Designing an antibody Fv against a CHC2 zinc finger protein

The target is a CHC2 zinc finger protein from Desulfuromonadales: MTGERQEWDQEVSARHAVEKVATDLGLQKEGEHYFCPGCQPLGKGNPELAIKQGRFRCFACGAEGDVVGLVKLARHSDLQGAIAWLEKETGEKS

The starting binder, numbered sequentially along each chain: VH: QVQLVESGPEMRKPGESLKISCKTSGYSSTDHVFAWVRQLPGKGLQWMGIIDEELSYIRYHPSVQGHVTMSTDSSLTTAYLQWSSLKASDTGIYYCARRGYDEDTGFYGWSWGQGTLVTVSS VL: DIQLTQSPDSLAVSLGERATINCKSSQSLFLKANNKNYLAWYQHKSGQPPKLLFFWADTRASGVSDRFSGSGSGTDFTLTIDNLQAEDVALYYCQHLLGPIKNFGQGTKLEIK

Every structure and binding outcome described here is a computational prediction, not a measurement.

Heavy-chain Leu55 lies against target Ala50, Lys52, Arg57 and Phe59, and light-chain Pro100 against target Glu48. Does swapping Leu55 to Gln and Pro100 to Lys strengthen binding? Prediction: No, binding gets much weaker. No reliable complex emerges. Losing nonpolar contact may be the cause, but either swap could be responsible.

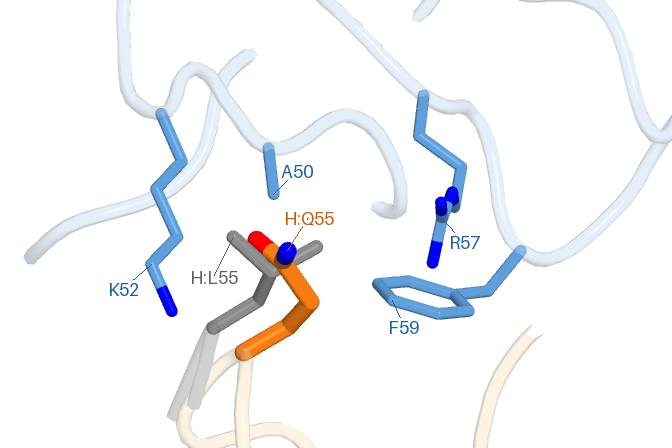
Heavy-chain Leu55 (gray) to Gln (orange), with target Ala50, Lys52, Arg57 and Phe59 in blue. Dashes in these pictures mark polar contacts in a single prediction; the text goes by what most predictions agree on, which may be fewer bonds.

Is heavy-chain Leu55 to Trp alone, at that same four-residue patch, likely to make the binder stickier? Prediction: Yes, likely stickier. Trp keeps leucine's partners and adds target Ile51, Arg55 and Phe56, so its broad ring probably covers these strands better. Heavy-chain Glu54 gains a salt bridge to target Lys52, while heavy-chain Arg99 loses one to target Glu64. This design becomes the parent sequence.

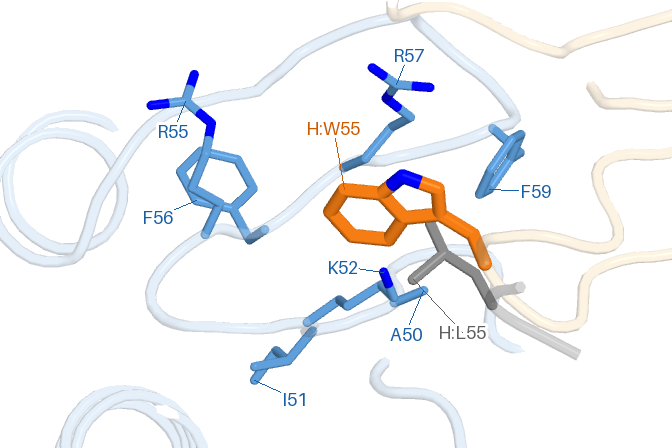
Heavy-chain Leu55 to Trp, with target Ala50, Ile51, Lys52, Arg55, Phe56, Arg57 and Phe59.

Light-chain Leu31 touches target Cys39 and Cys61. If the Leu31 to Ala design were built, would it beat the parent sequence? Prediction: Probably not; it would fall far short. The binder has no dependable placement, which suggests that alanine is too short to cover the cysteines.

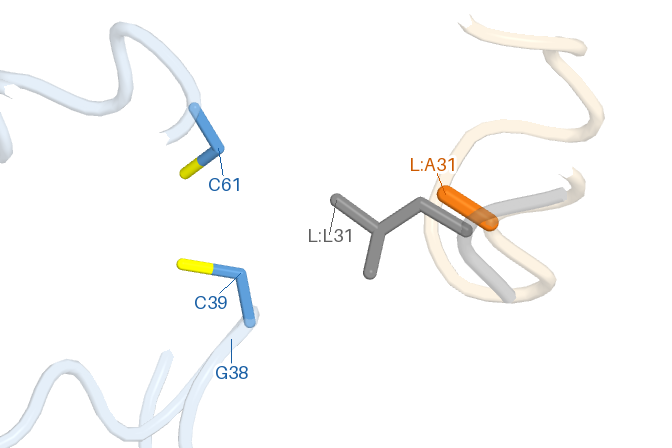
Light-chain Leu31 to Ala, overlaid on the earlier design's pose, with target Gly38, Cys39 and Cys61.

Heavy-chain Tyr57 contacts target His33, Glu48 and Phe59, hydrogen bonding to Glu48. Light-chain Ala33 grazes target Gly38 and Leu73. With Tyr57 to Phe and Ala33 to Tyr, is affinity gained or lost? Prediction: It is gained. Phe keeps all three partners without the hydrogen bond. The new Tyr rests on target Gly38, Cys61 and Leu73, while light-chain Leu31 leaves Cys61. Filling that space plausibly helps, though neither swap is tested alone. Both enter the parent sequence.

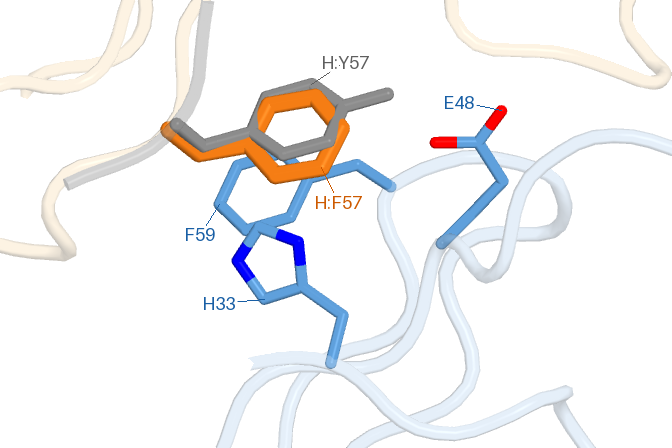
Heavy-chain Tyr57 to Phe, with target His33, Glu48 and Phe59.

What's the likely effect of replacing those two rings, each with three target partners, by swapping heavy-chain Phe57 to Val and light-chain Tyr33 to Leu? Prediction: Likely a large loss in binding. Val retains only target Phe59, and Leu only target Leu73. The smaller side chains seem unable to span their patches.

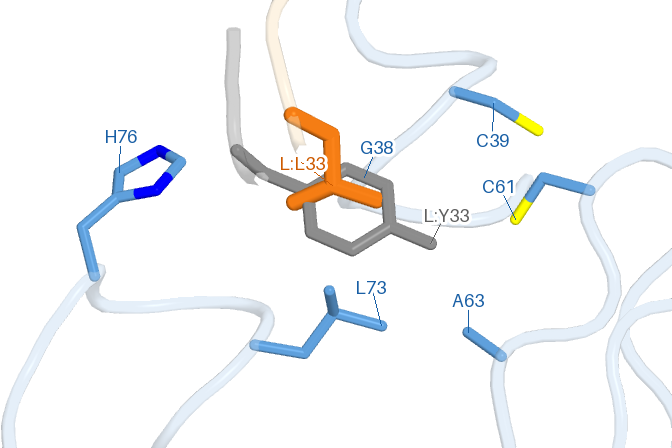
Light-chain Tyr33 to Leu, with target Gly38, Cys61 and Leu73.

Heavy-chain Phe57 meets target His33, Glu48 and Phe59, while light-chain Leu98 brushes target Cys39, Ala60 and Cys61. Is Phe57 to Leu with Leu98 to Ala favourable or unfavourable for binding? Prediction: Strongly unfavourable. No trustworthy arrangement is found. The missing ring, the shortened light-chain residue or both may be to blame.

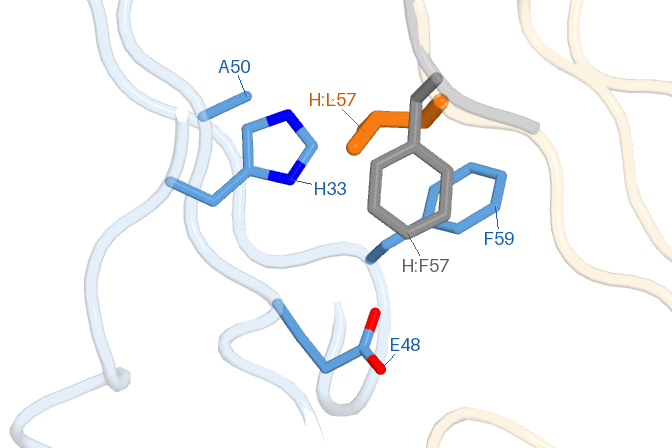
Heavy-chain Phe57 to Leu, with target His33, Glu48, Ala50 and Phe59.

Heavy-chain Trp55 covers the target's strands, and light-chain Gly99 shares a backbone hydrogen bond with target Ala60. Does Trp55 to Val with Gly99 to Trp strengthen binding? Prediction: No, binding gets weaker. The new Trp keeps the bond and touches target Gln40. Val gains a backbone hydrogen bond to target His33 but gives up Ile51, Arg55, Phe56 and Arg57, a plausible source of the loss.

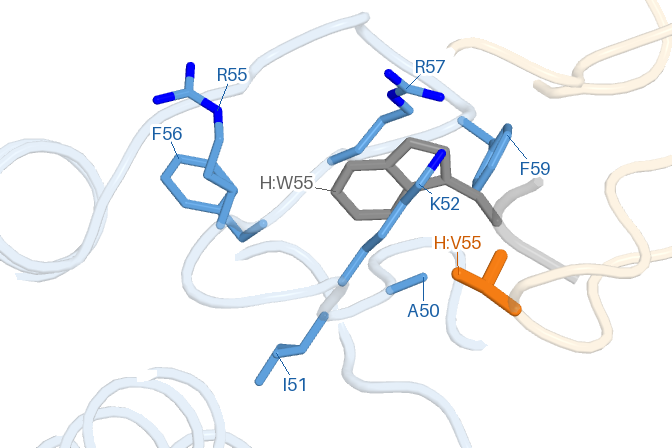
Heavy-chain Trp55 to Val, with target Ile51, Arg55, Phe56 and Arg57.

Is light-chain Gly99 to Pro, at the residue bonded to target Ala60, likely to make the binder stickier? Prediction: No, likely less sticky. Pro touches target Cys39, Gln40 and Ala60, but the backbone bond disappears, as do the contacts of light-chain Pro100. Proline is rigid and lacks an amide hydrogen, which probably suits this spot poorly.

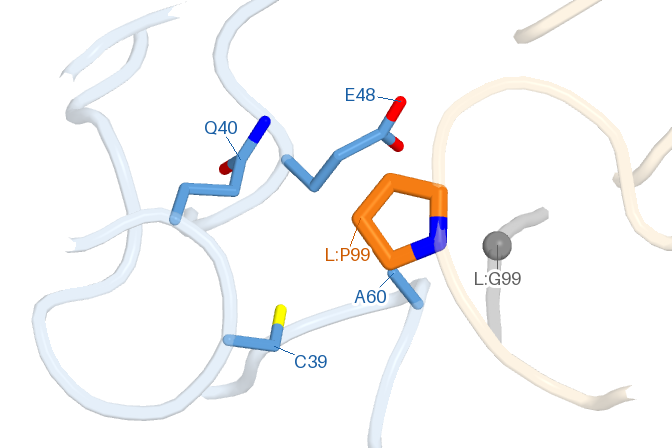
Light-chain Gly99 to Pro, with target Cys39, Gln40, Glu48 and Ala60.

Heavy-chain Ile50 has no consistent partner, whereas light-chain Tyr33 meets target Gly38, Cys61 and Leu73. Would a design with Ile50 to Leu and Tyr33 to Lys beat the parent sequence? Prediction: Probably not; it would fall short. Leu reaches target Phe59, but Lys keeps only Gly38 and Leu73. A flexible, charged side chain may fit this largely nonpolar patch less well than a ring.

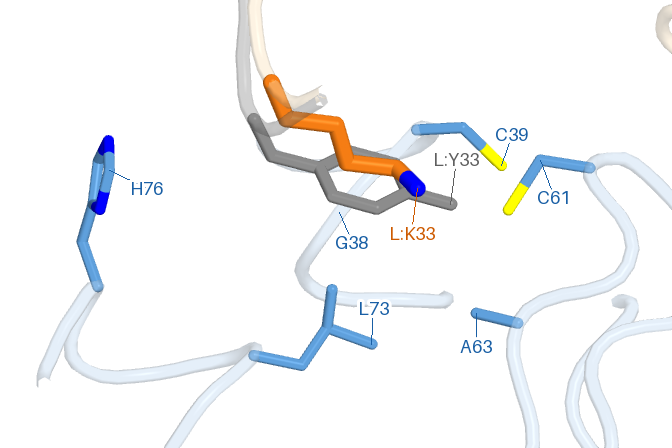
Light-chain Tyr33 to Lys, with target Gly38, Cys61 and Leu73.

Heavy-chain Val33 skims target Arg57 and Phe59, and heavy-chain Glu54 forms a salt bridge with target Lys52. Does the Val33 to Thr, Glu54 to Asp design gain or lose affinity? Prediction: It gains affinity. Thr remains at the fringe, while Asp keeps the bridge and also nestles against Lys52. The shorter acid may fit more snugly, though the credit cannot be divided. Both swaps join the parent sequence.

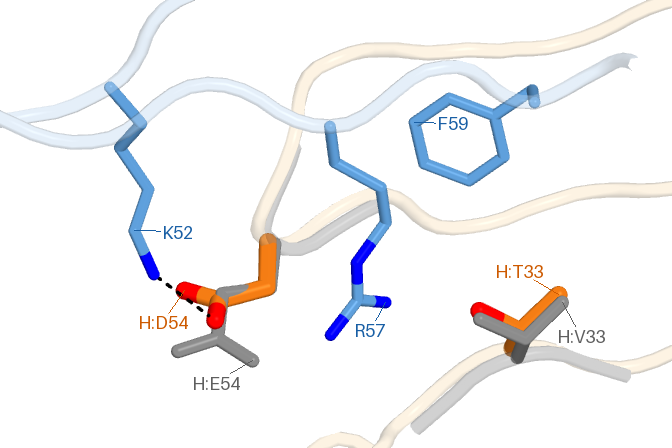
Heavy-chain Glu54 to Asp and Val33 to Thr, with target Lys52, Arg57 and Phe59.

Heavy-chain Arg99 sits against target Arg57, another positive charge. What's the likely effect of Arg99 to Tyr? Prediction: Likely no real change. Tyr makes no lasting contact, and heavy-chain Tyr108 loses its hydrogen bond to target Glu64. Lost contacts may offset any relief from repulsion. The parent sequence stays.

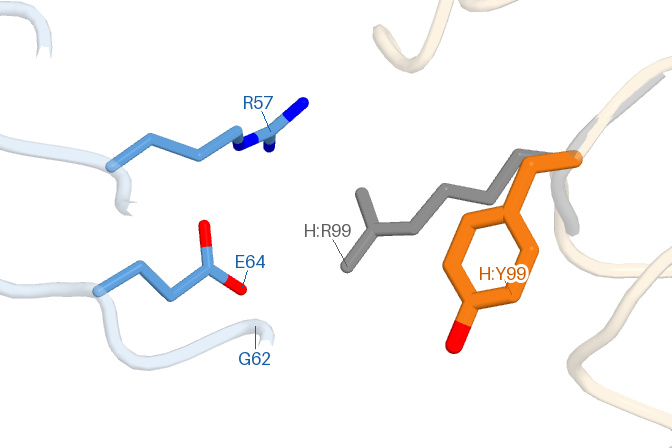
Heavy-chain Arg99 to Tyr, with target Arg57, Gly62 and Glu64.

Heavy-chain Asp54 pairs with target Lys52, and neighbouring Trp55 lies across the target's strands. Is Asp54 to Glu with Trp55 to Phe favourable or unfavourable? Prediction: Neither; it looks neutral. Phe keeps all of tryptophan's partners, suggesting that a smaller aromatic can serve. Glu hardly reaches Lys52, while heavy-chain Arg99 regains its salt bridge to target Glu64. Neither swap is kept.

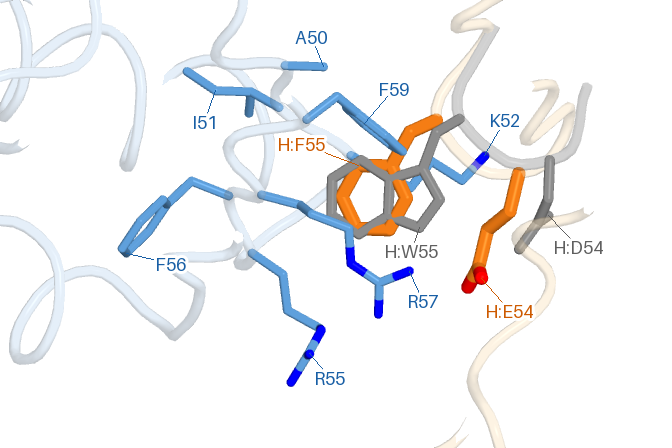
Heavy-chain Trp55 to Phe and Asp54 to Glu, with target Ala50, Lys52, Arg57 and Phe59.

Light-chain Leu98 lightly touches target Cys39, Ala60 and Cys61. Is Leu98 to Trp likely to make the binder stickier? Prediction: No, likely less sticky. Trp only grazes Cys39, so the extra bulk apparently finds no useful space to fill.

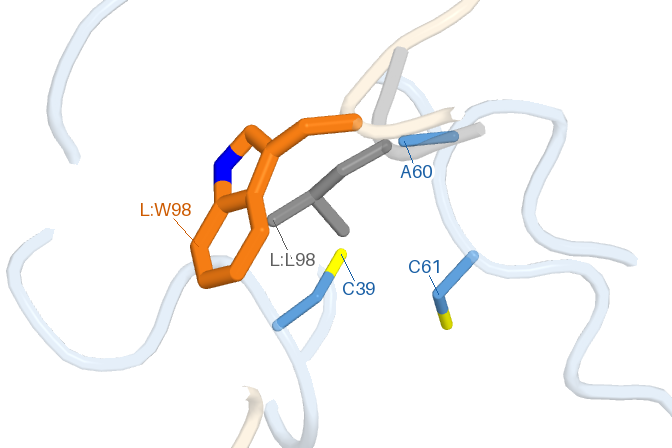
Light-chain Leu98 to Trp, with target Cys39, Ala60 and Cys61.

Heavy-chain Arg59 hydrogen bonds to target His33 and the Pro47 backbone, and forms a salt bridge with target Glu48. Heavy-chain Arg99 adjoins target Arg57. Would Arg59 to Pro with Arg99 to Lys beat the parent sequence? Prediction: Probably not; it would fall short. Neither replacement holds a contact, and heavy-chain Asp52, Asp54 and Phe57 each lose some packing. Proline may disturb the neighbouring loop.

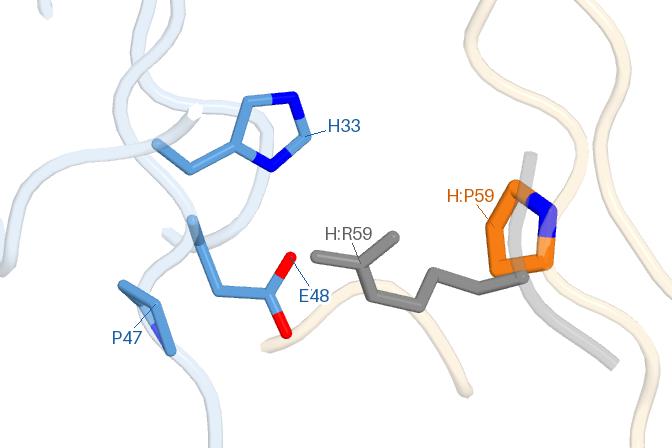
Heavy-chain Arg59 to Pro, with target His33, Pro47 and Glu48.

Heavy-chain Phe57 spans target His33, Glu48 and Phe59, and light-chain Leu31 covers target Cys39. With Phe57 to Leu and Leu31 to Gly, is affinity gained or lost? Prediction: Much of it is lost. No convincing complex forms, echoing earlier designs that trim these positions. Both side chains may need their reach.

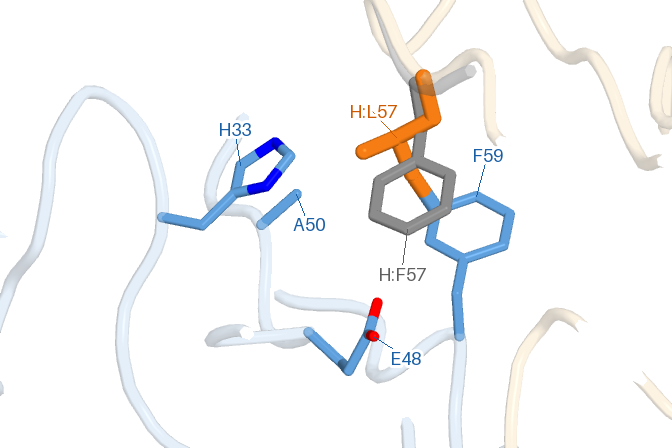
Heavy-chain Phe57 to Leu, beside target His33, Glu48, Ala50 and Phe59.

Heavy-chain Trp55 rests on the target's strands, and light-chain Tyr33 on target Gly38, Cys61 and Leu73. What's the likely effect of Trp55 to Asp with Tyr33 to Ala? Prediction: Likely a large loss in binding. The binder cannot be placed reliably. Even with positive target residues nearby, an acid seems unable to make up for two missing rings.

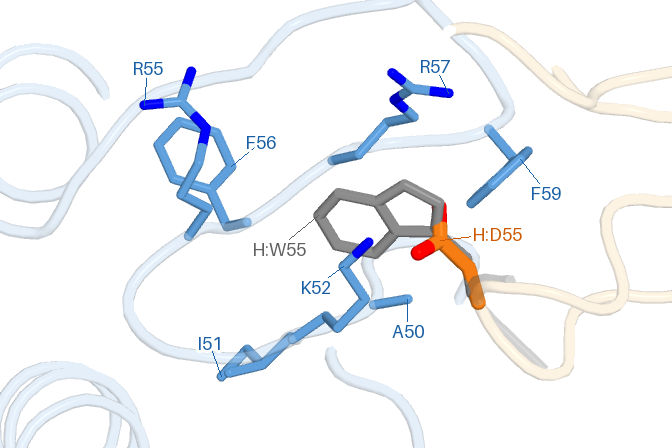
Heavy-chain Trp55 to Asp, overlaid on the earlier design's pose, with target Lys52, Arg55, Arg57 and Phe59.

Heavy-chain Arg59 bonds to target His33, Pro47 and Glu48, while light-chain Pro100 touches target Glu48 and Ala60. Is Arg59 to Ala with Pro100 to Ala favourable or unfavourable? Prediction: Neither; it looks neutral. Arginine's bonds vanish, but light-chain Ala100 contacts target Glu48 and Phe59 and makes a backbone hydrogen bond to Glu48. Light-chain Lys102 also bonds to the target Ala60 backbone. Gains may balance losses, and the parent sequence stays.

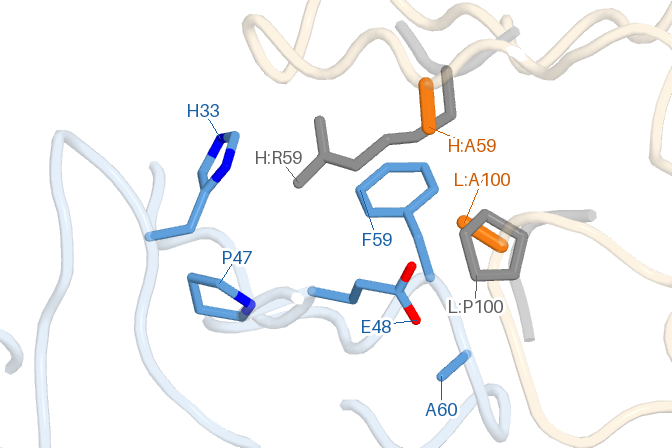
Light-chain Pro100 to Ala and heavy-chain Arg59 to Ala, with target His33, Pro47, Glu48, Phe59 and Ala60.

Heavy-chain Phe57 contacts target His33, Glu48 and Phe59, and light-chain Pro100 contacts target Glu48 and Ala60. Does Phe57 to Leu with Pro100 to Asp strengthen binding? Prediction: No, binding gets weaker. Leu keeps only Phe59, and Asp puts a negative charge beside Glu48. Reduced packing and repulsion could both contribute.

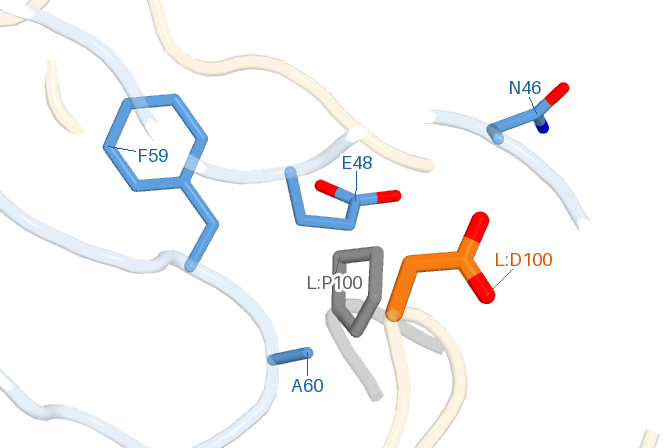
Light-chain Pro100 to Asp, with target Asn46, Glu48, Phe59 and Ala60.

The best design carries heavy-chain Val33 to Thr, Glu54 to Asp, Leu55 to Trp and Tyr57 to Phe, plus light-chain Ala33 to Tyr. It is predicted to bind far better than the starting binder: VH: QVQLVESGPEMRKPGESLKISCKTSGYSSTDHTFAWVRQLPGKGLQWMGIIDEDWSFIRYHPSVQGHVTMSTDSSLTTAYLQWSSLKASDTGIYYCARRGYDEDTGFYGWSWGQGTLVTVSS VL: DIQLTQSPDSLAVSLGERATINCKSSQSLFLKYNNKNYLAWYQHKSGQPPKLLFFWADTRASGVSDRFSGSGSGTDFTLTIDNLQAEDVALYYCQHLLGPIKNFGQGTKLEIK

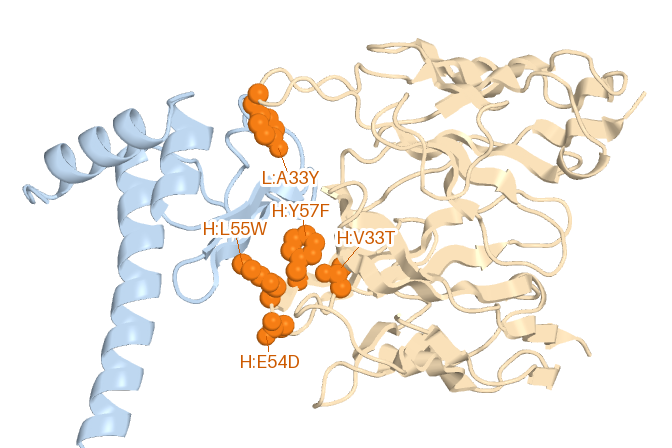
The final complex, with the target pale blue, the binder pale orange and the side chains changed from the start as orange spheres.

The predictions favour three aromatic side chains: Trp or Phe at heavy-chain 55 across the target's strands, Phe at heavy-chain 57 against target His33, Glu48 and Phe59, and Tyr at light-chain 33 over target Gly38, Cys61 and Leu73. Only the gain from Trp is isolated by a single swap. They also favour Leu at light-chain 31 and 98 near the target's cysteines, and Gly at light-chain 99, bonded to the target Ala60 backbone. Acids complete the modelled interface, with heavy-chain Asp31 and Asp52 facing target Arg57, and heavy-chain Asp54 facing target Lys52.

Heavy-chain Arg99 appears replaceable, as does heavy-chain Arg59 when it and light-chain Pro100 both become Ala. The predictions argue against replacing the three rings with nonaromatic residues, shortening light-chain Leu31, or placing Trp at light-chain 98 or Pro at light-chain 99. On the weaker evidence of paired swaps, they also discourage Pro at heavy-chain 59 and a charge at light-chain 100.